# Substitutions in a nanobody designed against a Bacillales sigma factor

The target was a sigma factor from Bacillales, possibly a single domain of it.

Target sequence: MDNDILVKKAQKGDGEAFIQLIRQYELILYRTAKQLGLKDEDIADLLQETVMTAFEKVNTLKKGQYFNTWICRILLNNCYRFMKKNKPLATMDETVLNNLSHQDFLTLELDEALTV

Starting nanobody, numbered sequentially along the chain: QVQLVESGGGLVQAGGSLRLSCAVSGRTSSTYVVGWFRQAPGKEREFVAGILLRSGRTYVADSAKGRFTISRDNAKNSVYLQMDSLKPEDTALYYCAATAERFLIPVRLPVGYDYWGQGTQVTVSS

All structures came from computer models, and all effects on binding were predicted from them rather than measured.

## 1. Position 104

The first trial put valine in place of Leu104, a CDR3 residue that lay against target Ile22, Glu26, Leu47, Gln48 and Val51. The variant was expected to bind more strongly than the starting design and became the current lead.

Val104 kept Glu26, Leu47 and Val51 and added a backbone hydrogen bond to Glu26, while binder Asp114 gained a salt bridge with target Arg23. The shorter hydrophobic side chain may have let the loop settle closer.

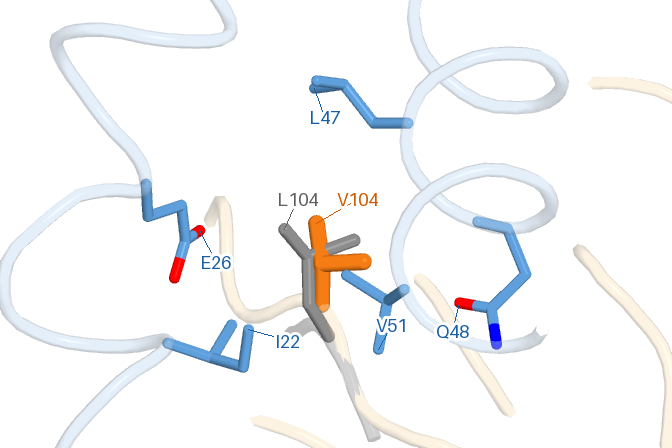
Valine in place of Leu104, with the old side chain gray, the new one orange and target Ile22, Glu26, Leu47, Gln48 and Val51 blue. Only one of the repeated predictions is pictured each time, with dashes for its possible hydrogen bonds; a bond that most other predictions lack is treated as absent in the text.

## 2. Positions 105, 107, 111 and 112

CDR3 received valine in place of Ile105, phenylalanine in place of Val107, glutamate in place of Val111 and alanine in place of Gly112. On the target, Ile105 had touched Ile19 and hydrogen-bonded through its backbone to Gln48, Val107 had met Gln48 and Met52, Val111 had met Glu16, and Gly112 had grazed Ile19. These substitutions presumably made the binder inferior to the current lead.

Val105 lost Ile19, Ala112 gained it, and Glu111 made only glancing contacts. Phe107 added bulk without new partners, but no single cause was isolated.

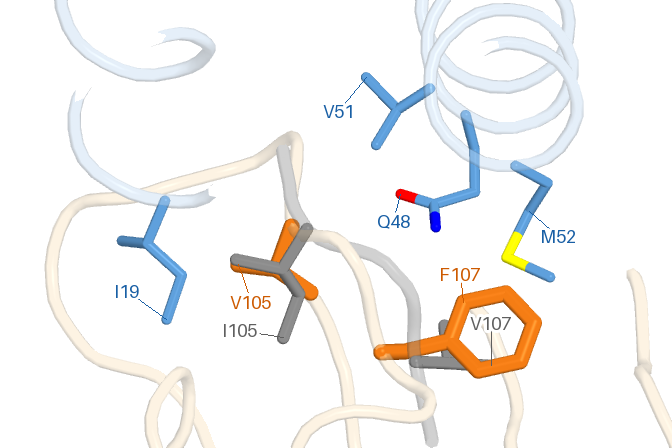
Valine in place of Ile105 and phenylalanine in place of Val107, near target Ile19, Gln48, Val51 and Met52.

## 3. Positions 59 and 104

Asparagine went in place of both Tyr59, which rested on target Gln48 and Met52 from CDR2, and Val104, which contacted target Glu26, Leu47 and Val51. The predicted effect, judged against the current lead, was a large reduction in binding.

The variant could not be positioned reliably on the target. Either polar amide could have been a poor match for the hydrophobic surface it inherited.

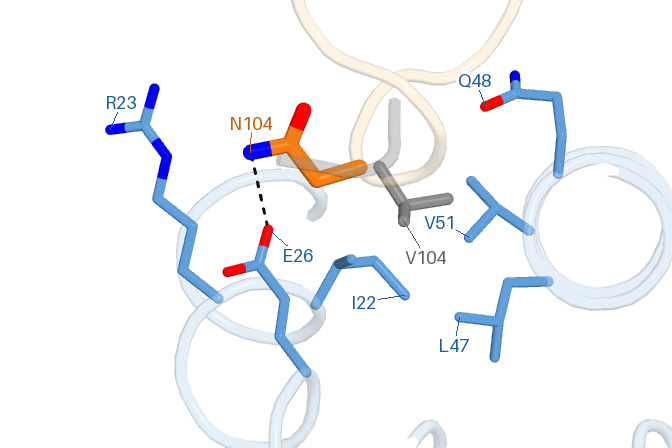
Asparagine in place of Val104, near target Ile22, Arg23, Glu26, Leu47, Gln48 and Val51.

## 4. Position 108

This trial put phenylalanine in place of Arg108, a CDR3 residue with no consistent target contact in the current lead. The substitution was expected to leave affinity about the same and was not retained.

The ring settled against target Met52 and Phe55. These were chemically suitable partners, so the contacts did not explain the lack of gain.

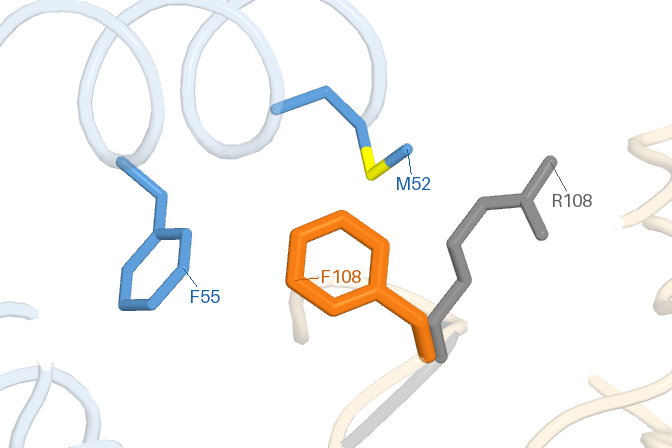
Phenylalanine in place of Arg108, beside target Met52 and Phe55.

## 5. Position 106

Valine went in place of Pro106, which sat in CDR3 against target Phe18, Val51 and Phe55. Compared with the current lead, the variant was predicted to bind more weakly.

Val106 kept both aromatic partners but lost Val51, and binder Asp114 lost its salt bridge with target Arg23. Proline restricts the backbone and may have held the loop in a favorable shape.

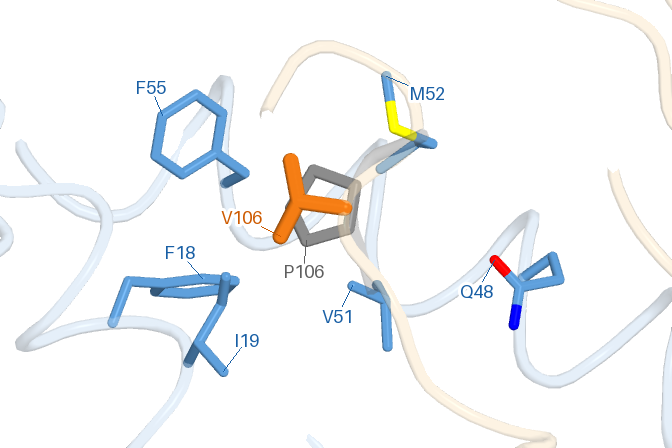
Valine in place of Pro106, near target Phe18, Val51, Met52 and Phe55.

## 6. Positions 55 and 102

The variant carried asparagine in place of Ser55, a CDR2 residue hydrogen-bonded to target Asp45, and tryptophan in place of Arg102, a CDR3 residue that brushed target Glu26. Modelled binding went down relative to the current lead.

Both new residues reproduced the old contacts, while binder Leu52 lost touch with target Asp45. Removing a positive charge near Glu26 may have contributed, but the contacts gave no clear explanation.

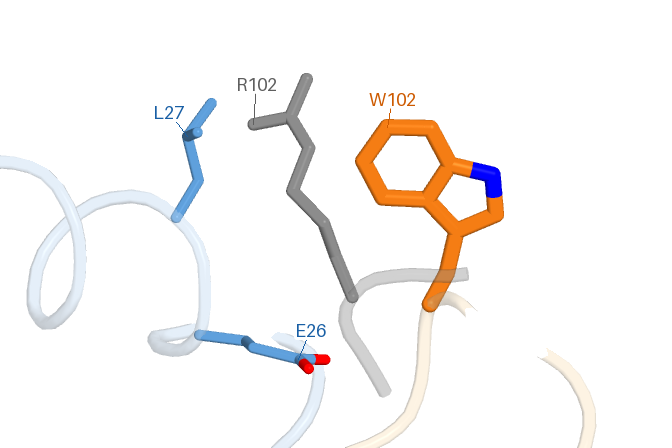
Tryptophan in place of Arg102, near target Glu26 and Leu27.

## 7. Positions 52, 102, 103 and 111

This trial combined tyrosine in place of Leu52 in CDR2 with lysine in place of Arg102, valine in place of Phe103 and isoleucine in place of Val111 in CDR3. On the target, Leu52 had touched Asp45 and Gln48, Arg102 had skimmed Glu26, Phe103 had lain against Arg23, and Val111 had met Glu16. Binding was expected to be far weaker than the current lead's.

Tyr52 kept only Gln48 and Ile111 kept Glu16, but neither Lys102 nor Val103 held a stable contact. The salt bridge from binder Asp114 to target Arg23 also disappeared. Losing the ring at 103 was one plausible cause among several.

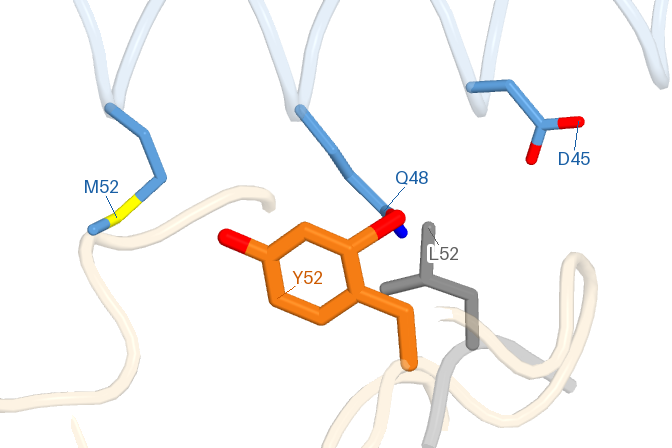
Tyrosine in place of Leu52, near target Asp45, Gln48 and Met52.

## 8. Positions 55, 102, 105 and 108

The substitutions were asparagine in place of Ser55, tryptophan in place of Arg102, valine in place of Ile105 and phenylalanine in place of Arg108. The first three old residues had contacted target Asp45, Glu26 (faintly), and Ile19 and Gln48, respectively, while Arg108 had no regular partner. The combination presumably made the binder superior to the current lead, which it replaced.

Asn55 hydrogen-bonded to target Asp45 and the backbone of Glu41, and Phe108 covered target Met52 and Phe55. Trp102 and Val105 preserved their predecessors' contacts. Binder Val107 gained a backbone hydrogen bond to target Gln48, although binder Leu52 and Asp114 lost contacts. Every substitution had appeared earlier in a variant that did not improve, so the benefit probably depended on their combination.

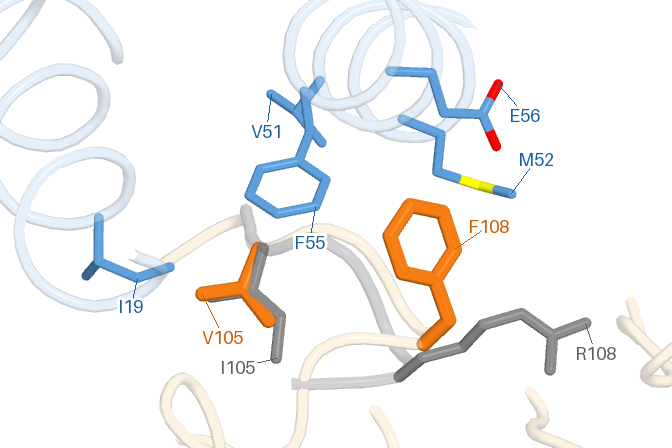
Valine in place of Ile105 and phenylalanine in place of Arg108, near target Ile19, Val51, Met52 and Phe55.

## 9. Positions 59 and 103

Phenylalanine went in place of Tyr59, which touched target Gln48 and Met52, and asparagine in place of Phe103, which touched target Ile19 and Arg23. The computed effect against the current lead was a large reduction in binding.

Phe59 retained only Met52, and Asn103 left both partners to graze target Gln48. Binder Trp102 now met target Ala44 and Leu47, and binder Val104 lost its hydrogen bond to target Glu26. This suggested that CDR3 had shifted, perhaps for lack of the ring at 103.

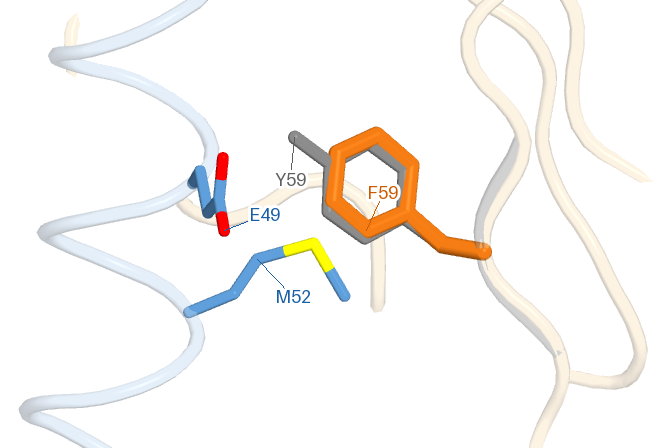
Phenylalanine in place of Tyr59 near target Glu49 and Met52, with the old binder laid onto the new pose.

## 10. Positions 104, 106, 107 and 108

CDR3 received leucine in place of Val104, valine in place of Pro106, isoleucine in place of Val107 and proline in place of Phe108. Between them, the old residues had covered target Phe18, Leu47, Val51, Met52 and Phe55, with backbone hydrogen bonds from 104 to target Glu26 and from 107 to target Gln48. The set was expected to lower affinity relative to the current lead.

Both hydrogen bonds vanished, as did those of binder Asn55. Leu104 touched more of the target, but Val106 lost Val51 and Met52, and Pro108 lost Phe55. Moving the proline may have reshaped the loop.

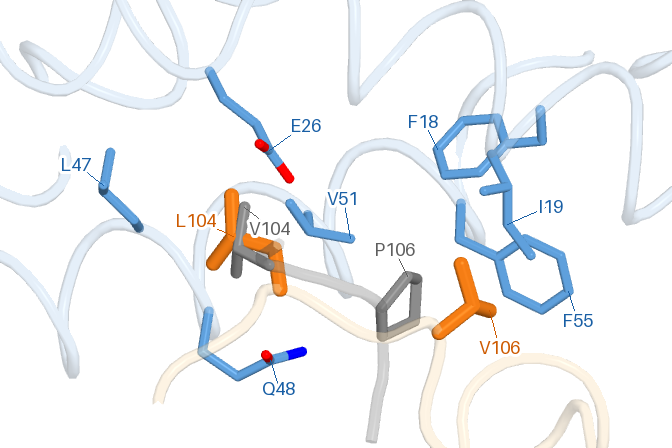
Leucine in place of Val104 and valine in place of Pro106, near target Phe18, Glu26, Leu47, Val51 and Phe55.

## 11. Position 103

The only substitution was valine in place of Phe103, whose ring lay on target Ile19 and Arg23. Against the current lead, the variant was predicted to bind far more weakly.

Val103 only brushed target Arg23 and Glu26, and neighboring Val104 lost its hold on Glu26. Valine was probably too short to span the surface the ring had covered. This isolated result could also account for much of the decline in trials 7 and 9.

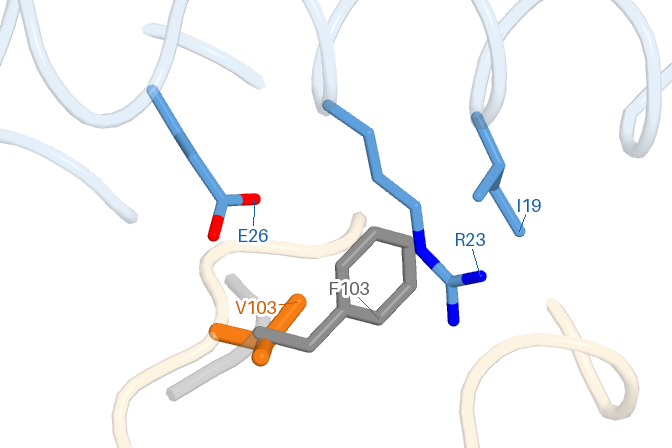
Valine in place of Phe103, near target Ile19, Arg23 and Glu26.

## 12. Position 112

Glutamate went in place of Gly112, which made marginal contact with target Ile19. Predicted binding fell sharply from that of the current lead.

No dependable arrangement of the complex emerged. A long, charged side chain may not have fitted so close to hydrophobic Ile19.

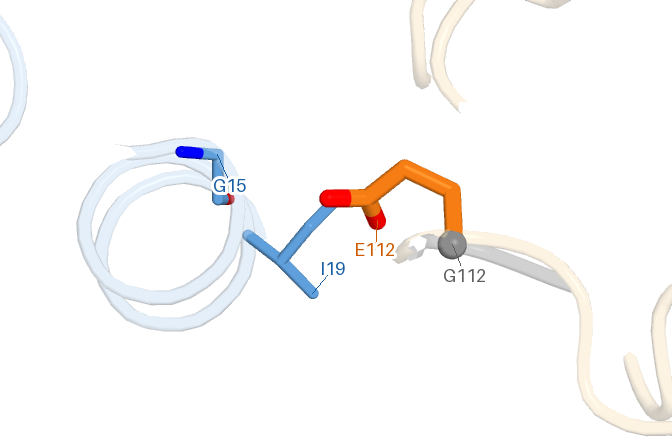
Glutamate in place of Gly112 near target Gly15 and Ile19, with the variant laid onto the earlier design's pose.

## 13. Positions 111 and 112

This trial paired glutamate in place of Val111, which contacted target Gly15 and Glu16, with alanine in place of Gly112, beside target Ile19. The variant was expected to bind more strongly than the current lead and succeeded it.

Both positions kept the same contacts, and binder Val107 lost target Met52, leaving the gain unexplained. Alanine may have stiffened the loop while remaining small enough to fit. The same pair had appeared in trial 2, which cast suspicion on Phe107 there, although the backgrounds differed.

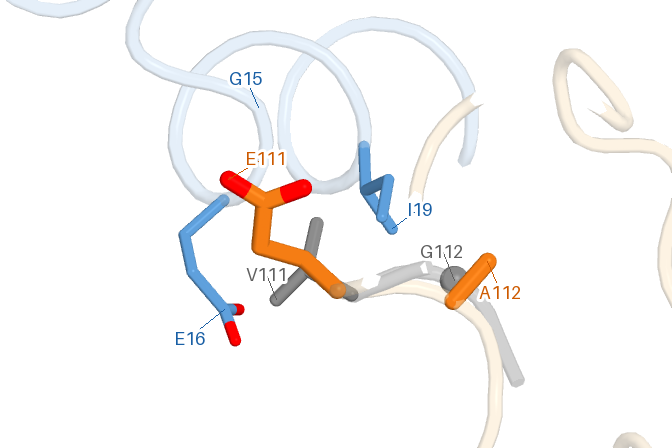
Glutamate in place of Val111 and alanine in place of Gly112, near target Gly15, Glu16 and Ile19.

## 14. Position 106

Valine was again tested in place of Pro106, which now touched target Phe18, Val51 and Met52. The substitution presumably made the binder far inferior to the current lead.

Val106 exchanged Met52 for Phe55. Binder Tyr32 lost its hydrogen bond to target Gln48, while Phe103 and Val105 lost target Ile22 and Ile19, respectively. These scattered losses again suggested that proline organized the loop.

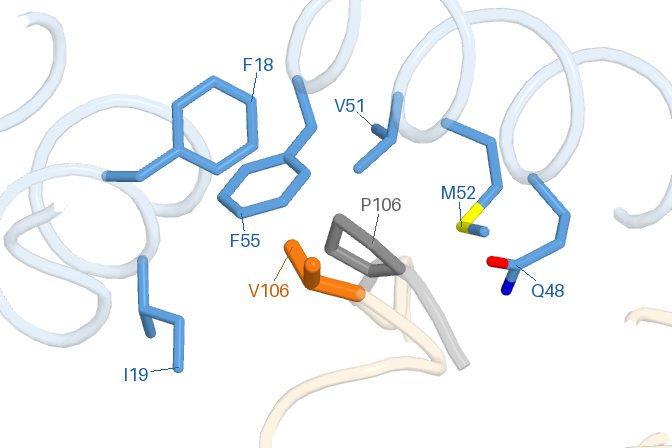
Valine in place of Pro106, beside target Phe18, Ile19, Gln48, Val51, Met52 and Phe55.

## 15. Position 107

Leucine went in place of Val107, which lay against target Gln48 and hydrogen-bonded to it through the backbone. The modelled effect, judged against the current lead, was a reduction in binding.

Leu107 kept both interactions and added target Met52, so the contacts did not explain the decline. Phenylalanine and isoleucine here had also appeared only in variants predicted to be weaker, suggesting limited room.

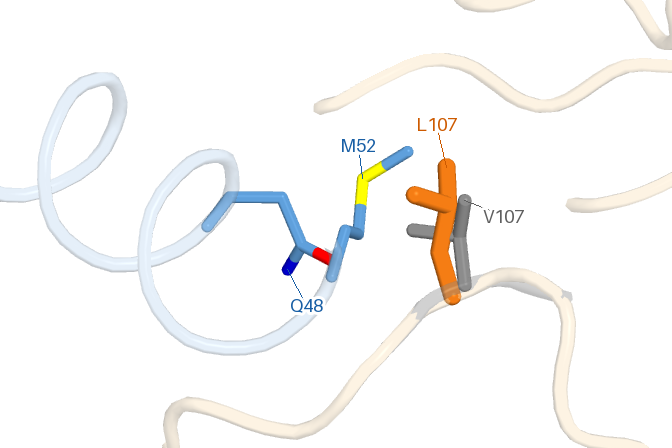
Leucine in place of Val107, beside target Gln48 and Met52.

## Final design and what the predictions favored

The best design came from trial 13 and carried Asn55, Trp102, Val104, Val105, Phe108, Glu111 and Ala112. It was predicted to bind far better than the starting nanobody, with moderate confidence in the modelled interface.

Final sequence: QVQLVESGGGLVQAGGSLRLSCAVSGRTSSTYVVGWFRQAPGKEREFVAGILLRNGRTYVADSAKGRFTISRDNAKNSVYLQMDSLKPEDTALYYCAATAEWFVVPVFLPEAYDYWGQGTQVTVSS

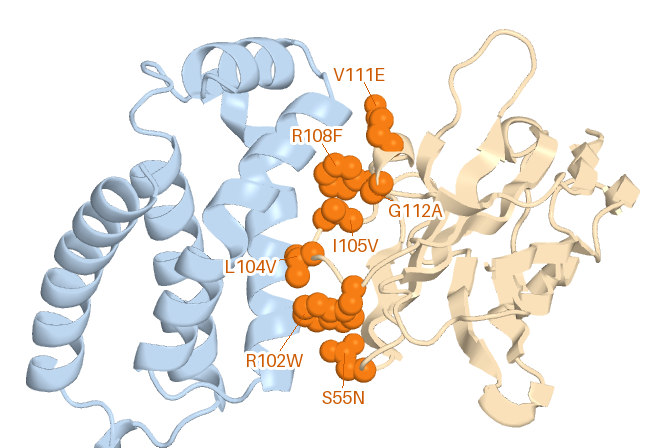
The final complex, with the target pale blue, the binder pale orange and side chains that differ from the start as orange spheres.

The predictions favored a largely hydrophobic CDR3 stretch, positions 103 to 109, laid across the target's helices. Single substitutions supported a large aromatic ring at 103 against target Ile22, Arg23 and Glu26, a compact valine at 104 on target Leu47 and Val51, proline at 106 on target Phe18, Val51 and Met52, and valine at 107. Binder Phe108 and Leu109 covered target Phe55, although Phe108 brought no predicted gain alone.

Polar contacts completed the interface. Target Gln48 hydrogen-bonded to Tyr32 in CDR1 and to the backbone at binder positions 105 and 107. Target Asp45 paired with binder Asn55, and target Arg23 with binder Glu101. Binder Tyr59 rested on target Gln48 and Met52 but was never varied alone.

The predictions favored keeping position 112 small and uncharged, and argued against shrinking Phe103, replacing Pro106 or enlarging the valines at 104 and 107, even where a larger side chain touched more of the target.